# An antibody Fv against a bacterial carboxymuconolactone decarboxylase

The starting design is an antibody Fv that sits across several helices and adjoining loops of its target, a bacterial carboxymuconolactone decarboxylase. All structures and outcomes here are computational: they come from prediction, not from an assay.

Target: MISTTAAGAIEQGRADERRRRGEDTLAAITGSAGQSVVDALRDLSPELGHWIVDFAYGDVFSRPALSLPTRELTTIAALTALGNAQPQLKVHIEGALNVGCTPEQIVEVIIQMAVYAGFPSALNGISAAREVFERRGVTIAVHP

Starting design: VH: EVKLVESGGDLVKPGGSLKLSCAASGFTFSDYMMSWVRQTPDKRLEWVATIQLDESSTYYPDSVKGRFTISRDNAKNTLYLQIDSLKSEDTAIYFCARLGPGAQSAYWGQGTSVTVSS VL: DIVMTQSPATLSVTPGDRVSLSCRASQTVDSYLHWYQQKSHESPRLLIKFASRLESGIPSRFSGSGSGSDFTLSINSVEPEDVGVYYCQNGFSFRSTFGGGTKLEIK

Numbering is sequential along each chain, and binder residues are labelled heavy or light. Heavy M33 and L53 rest on target loop residue G100, and heavy Q52 on T102. In CDR-H3, heavy P101 packs against target A28, while heavy G102 hydrogen-bonds to target N98, backbone to backbone.

Light Y32, F50, R53 and F92 spread over target D24, A27, A28, G31, E94, N98 and R136. Light F94 meets target L97, and light D30 lies near the like charge of target E94. Each design is compared with the baseline, the best design so far.

## Heavy Q52A

Relative to the baseline, heavy Q52A is predicted to bind worse. This CDR-H2 glutamine packs against target T102, and alanine probably lacks the reach to replace it. The variant has no reliable pose, and the baseline stays.

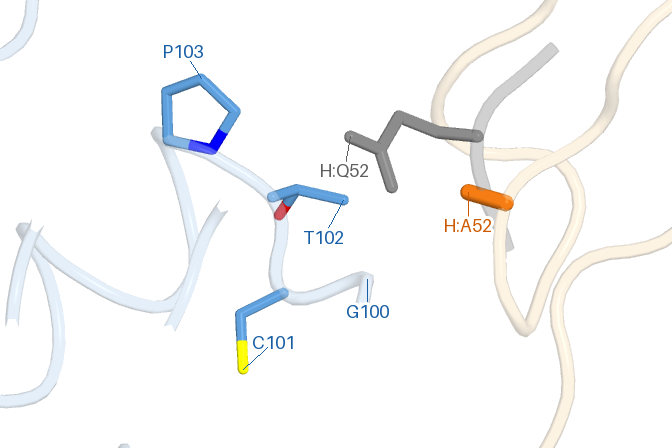
Heavy Q52A near target G100 and T102, with the old side chain gray, the new one orange and target residues blue. Here and below, any dashes link polar atoms that lie close in one sampled model; the text goes by what most predictions agree on, which may be fewer bonds.

## Light Y32D and light F92Y

Taken together, light Y32D and F92Y appear in the model to disfavor binding strongly. Light Y32, in CDR-L1, packs against target G31, N98 and R136 and hydrogen-bonds to E94 and N98. Aspartate would remove that ring and put negative charge near E94. Light F92, in CDR-L3, contacts target R136. The variant's placement is uncertain, and neither substitution can be singled out. Both are dropped.

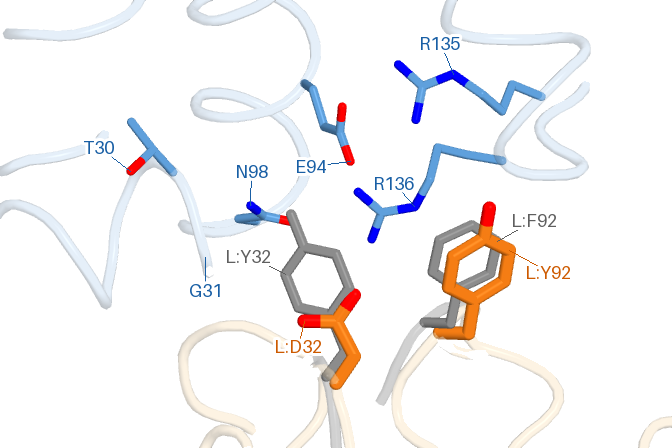
Light Y32D and F92Y, overlaid on the baseline pose, near target E94, N98 and R136.

## Heavy Q52H and light F92Y

The variant with heavy Q52H and light F92Y is predicted to engage the target about as strongly as the baseline. Histidine still packs against target T102, and tyrosine preserves both the packing and the backbone hydrogen bond with target R136. Similar shapes seem to do similar jobs, and the baseline stands.

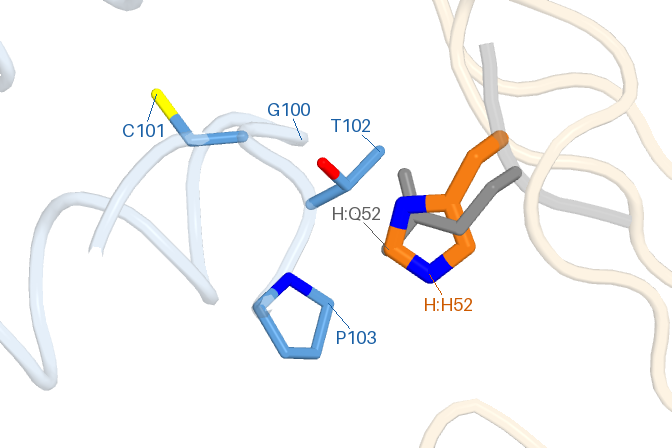
Heavy Q52H beside target T102 and P103.

## Heavy G102Y

With heavy G102Y present, the binder's hold is expected to loosen greatly. Glycine brings the CDR-H3 backbone close enough to bond with that of target N98. A broad, rigid ring may not fit there, although no dependable pose emerges to confirm a clash. Glycine stays.

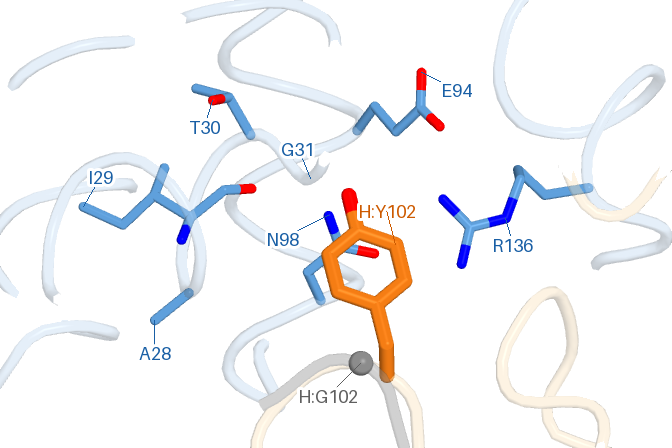
Heavy G102Y, overlaid on the baseline pose, near target A28, G31 and N98.

## Light F92I

As a result of light F92I, much predicted affinity is lost. Phenylalanine lies against target R136, and the isoleucine variant cannot be placed with confidence. Since tyrosine keeps that contact, the arginine probably favors a flat aromatic face over a branched aliphatic group. The substitution is rejected.

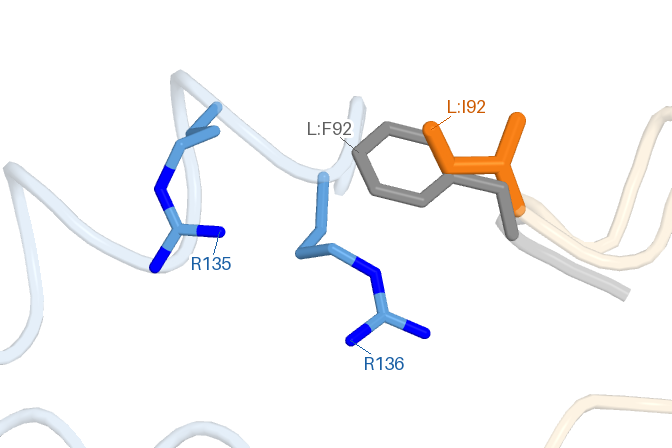
Light F92I, overlaid on the baseline pose, beside target R135 and R136.

## Heavy S57K

Heavy S57K seems to diminish computed affinity. The CDR-H2 serine only grazes target E104, whereas lysine forms a salt bridge with it. The contacts therefore do not explain the loss, though an exposed ion pair may not repay the cost of desolvating and ordering a lysine. Serine remains.

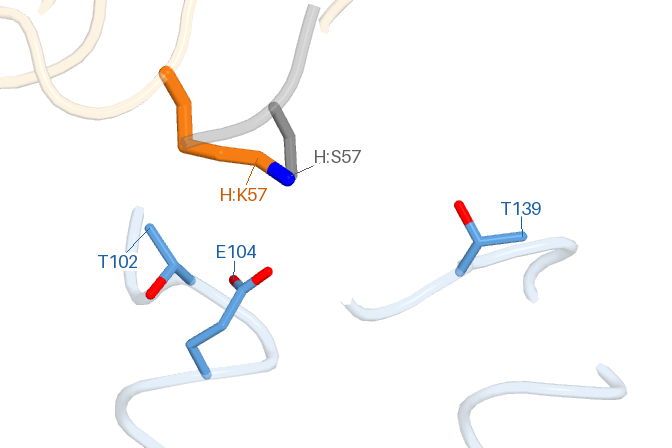
Heavy S57K near target T102, E104 and T139.

## Heavy M33N

Compared with the baseline, heavy M33N is predicted to bind about the same. This CDR-H1 position trades packing against target G100 for a hydrogen bond to its backbone. Elsewhere, heavy D54 gains contact with target T102, while light Y32 bonds to the G31 backbone but loses its E94 bond and R136 packing. These changes may roughly cancel, and the baseline is unchanged.

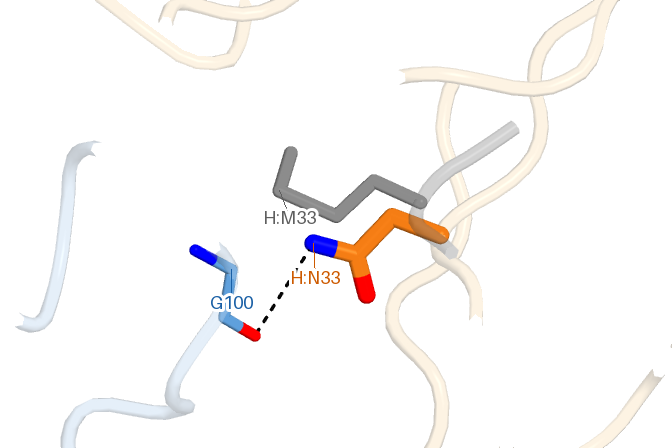
Heavy M33N beside target G100.

## Light R53S

Taken on its own, light R53S appears to disfavor modelled binding sharply. The CDR-L2 arginine packs against target D24 and A27 and forms a salt bridge with D24. Serine offers neither length nor charge, which may explain why the variant finds no convincing pose. Arginine is retained.

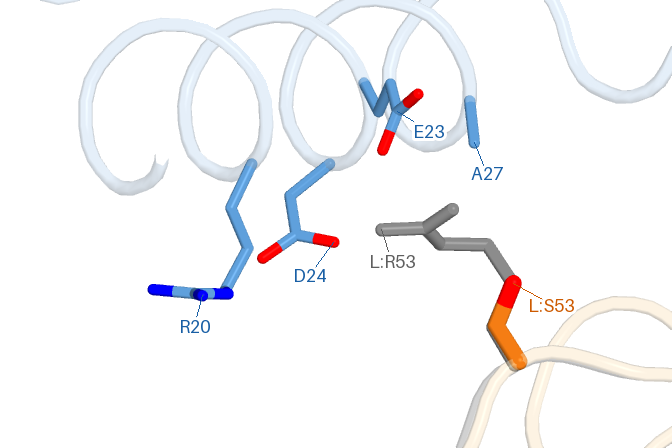
Light R53S near target E23, D24 and A27.

## Light F50P

The light F50P variant is expected to engage the target about as strongly as the baseline. The CDR-L2 phenylalanine covers target A27, A28 and G31, while proline makes no consistent contact. Meanwhile, heavy Q52 bonds to the target C101 backbone and heavy L53 reaches target P69. The ring thus seems dispensable, but proline is not adopted.

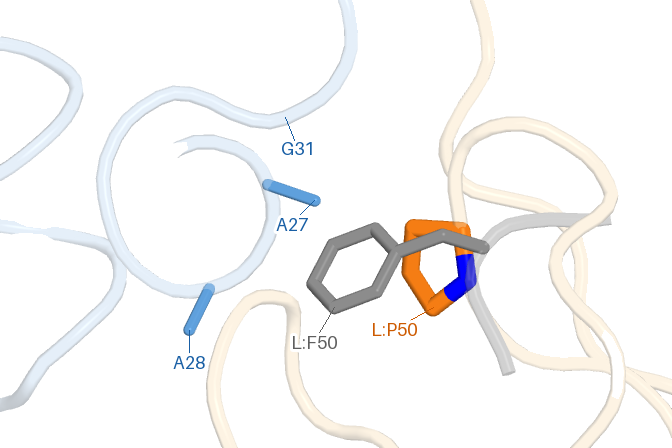
Light F50P near target A27, A28 and G31.

## Heavy G100A and heavy P101F

With heavy G100A and P101F together, the predicted hold loosens markedly. In the baseline, heavy G100 brushes target N98 and heavy P101 packs against target A28. The pair adds bulk and changes CDR-H3's backbone preferences, leaving no trustworthy pose. Either substitution could be responsible, and neither is kept.

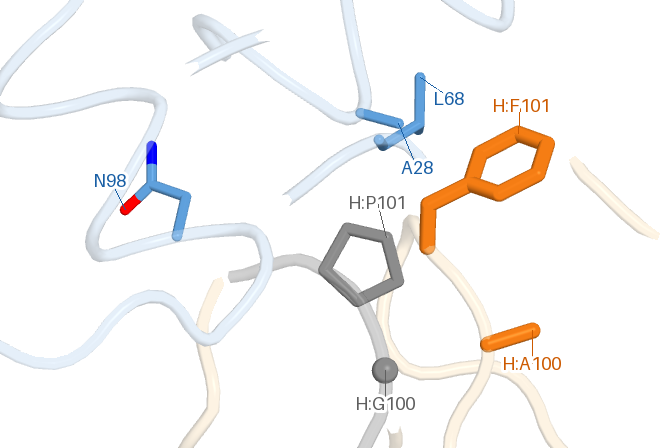
Heavy G100A and P101F near target A28, L68 and N98.

## Heavy L53Q and heavy G102Q

As a result of heavy L53Q and G102Q, predicted affinity is gained. Heavy Q102 keeps the backbone bond with target N98, packs against that residue and adds hydrogen bonds to the backbones of target A27 and A28. Unlike tyrosine, a slim, flexible amide may fit here and reach their carbonyls.

Heavy Q53 only skims target G100, where leucine packs, and heavy M33, light F50 and light R53 each lose a packing contact. The credit cannot be divided between the substitutions, and the pair becomes the baseline.

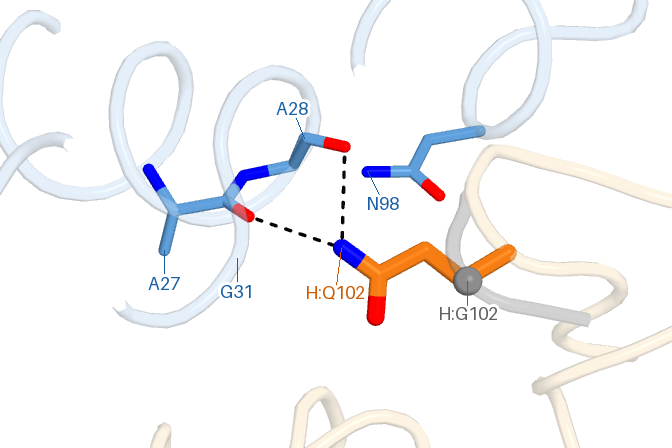
Heavy G102Q among target A27, A28, G31 and N98.

## Light R53K

Light R53K seems to diminish predicted affinity severely. In the current baseline, arginine forms salt bridges with both target E23 and D24 and packs against E23 and A27. Lysine keeps only the D24 bridge, although light F94 gains contact with target G100. Charge alone appears insufficient, perhaps because arginine's broad guanidinium can serve two acids. Arginine stays.

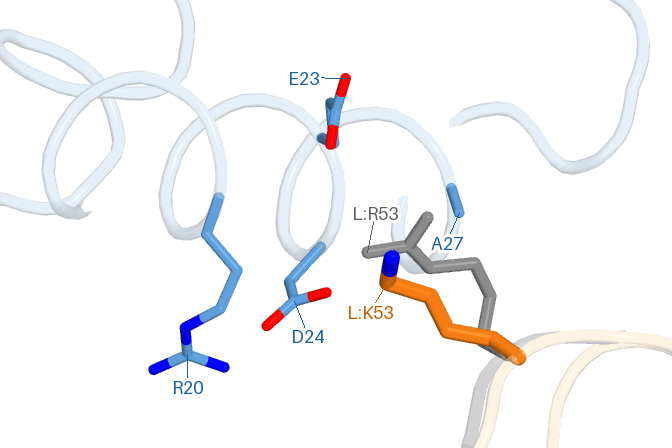
Light R53K near target E23, D24 and A27.

## Light K49R

Relative to the baseline, light K49R is predicted to bind far worse. This framework lysine has no persistent target contact, and the arginine variant has no reliable pose, so contacts leave the loss unexplained. Lysine is kept.

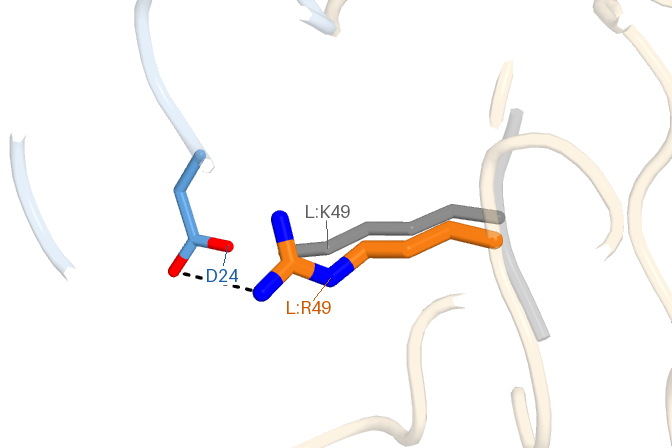
Light K49R with target D24.

## Light F50T

By itself, light F50T appears to favor binding in the model. Phenylalanine packs against target A27 and A28, whereas threonine settles on G31. Light F94 gains contact with target G100, and light Y32 loses its packing on E94. A small side chain that still touches the target, as proline does not, may suit this spot. This design becomes the baseline.

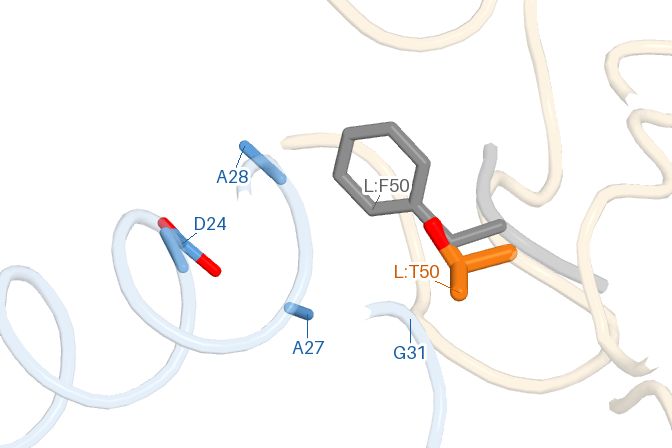
Light F50T near target A27, A28 and G31.

## Heavy S57A and light Y32K

The variant with heavy S57A and light Y32K is predicted to engage the target far less strongly than the baseline. Heavy S57 makes only glancing contact with target T102, while light Y32 packs against G31, N98 and R136 and bonds to E94 and N98. No credible pose results. Losing the tyrosine is a plausible cause, but it is not tested alone. Both substitutions are dropped.

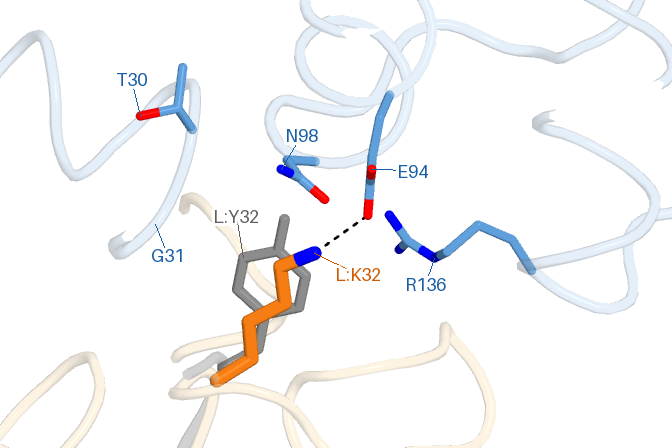
Light Y32K near target G31, E94, N98 and R136.

## Heavy P101V

Provided heavy P101V is present, the binder's hold is expected to tighten. Proline packs against target A28 and V99, and valine keeps only A28. The new contacts arise in CDR-H2: heavy Q52 and S56 hydrogen-bond to target E104, and heavy Q53 to the target G100 backbone. Light R53 and F94 each lose a packing contact. Releasing proline's constraint while staying compact may let the Fv settle differently. Valine joins the baseline.

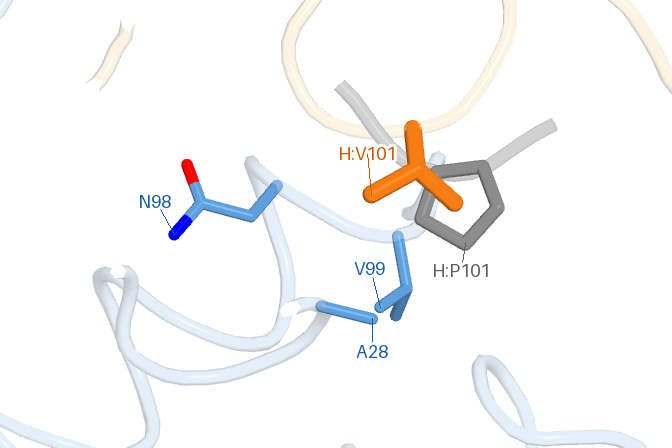
Heavy P101V near target A28, N98 and V99.

## Light F94H

As a result of light F94H, predicted affinity is lost. This CDR-L3 phenylalanine grazes target L97 and V138, and histidine only V138. Heavy Q52 and S56 also lose their bonds to target E104, and heavy Y59 its bond to the T139 backbone. The hydrophobic ring may help position the neighboring heavy chain. Phenylalanine remains.

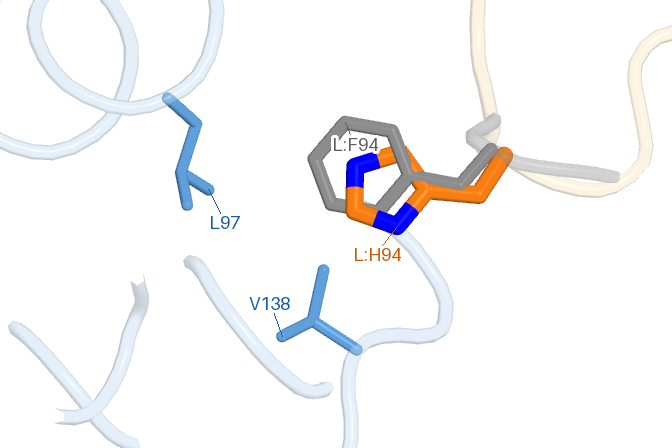
Light F94H beside target L97 and V138.

## The final design

The best design carries heavy L53Q, P101V and G102Q with light F50T. It has a confidently modelled interface and is predicted to bind far better than the start.

Final design: VH: EVKLVESGGDLVKPGGSLKLSCAASGFTFSDYMMSWVRQTPDKRLEWVATIQQDESSTYYPDSVKGRFTISRDNAKNTLYLQIDSLKSEDTAIYFCARLGVQAQSAYWGQGTSVTVSS VL: DIVMTQSPATLSVTPGDRVSLSCRASQTVDSYLHWYQQKSHESPRLLIKTASRLESGIPSRFSGSGSGSDFTLSINSVEPEDVGVYYCQNGFSFRSTFGGGTKLEIK

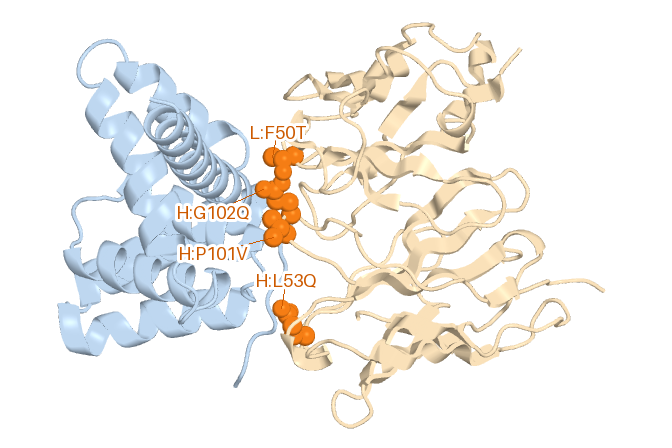
The final complex, with the target pale blue, the binder pale orange and side chains that differ from the start as orange spheres.

## What this target wants

Around target N98, the predictions favor light Y32, which both packs and hydrogen-bonds, and a flexible amide at heavy 102 that reaches the A27 and A28 backbone, though that glutamine is tested only alongside heavy Q53. They favor arginine at light 53 facing target D24 and an aromatic ring at light 92 against target R136.

Compact side chains suit light 50 and heavy 101. Uncharged polar residues in CDR-H2 supply hydrogen bonds to target E104 and the G100 and T139 backbones, and phenylalanine is preferred over histidine at light 94.

The predictions argue against tyrosine at heavy 102, alanine at heavy 52 and lysine at heavy 57, despite its salt bridge. They also caution against treating lysine and arginine as interchangeable at light 49 or 53.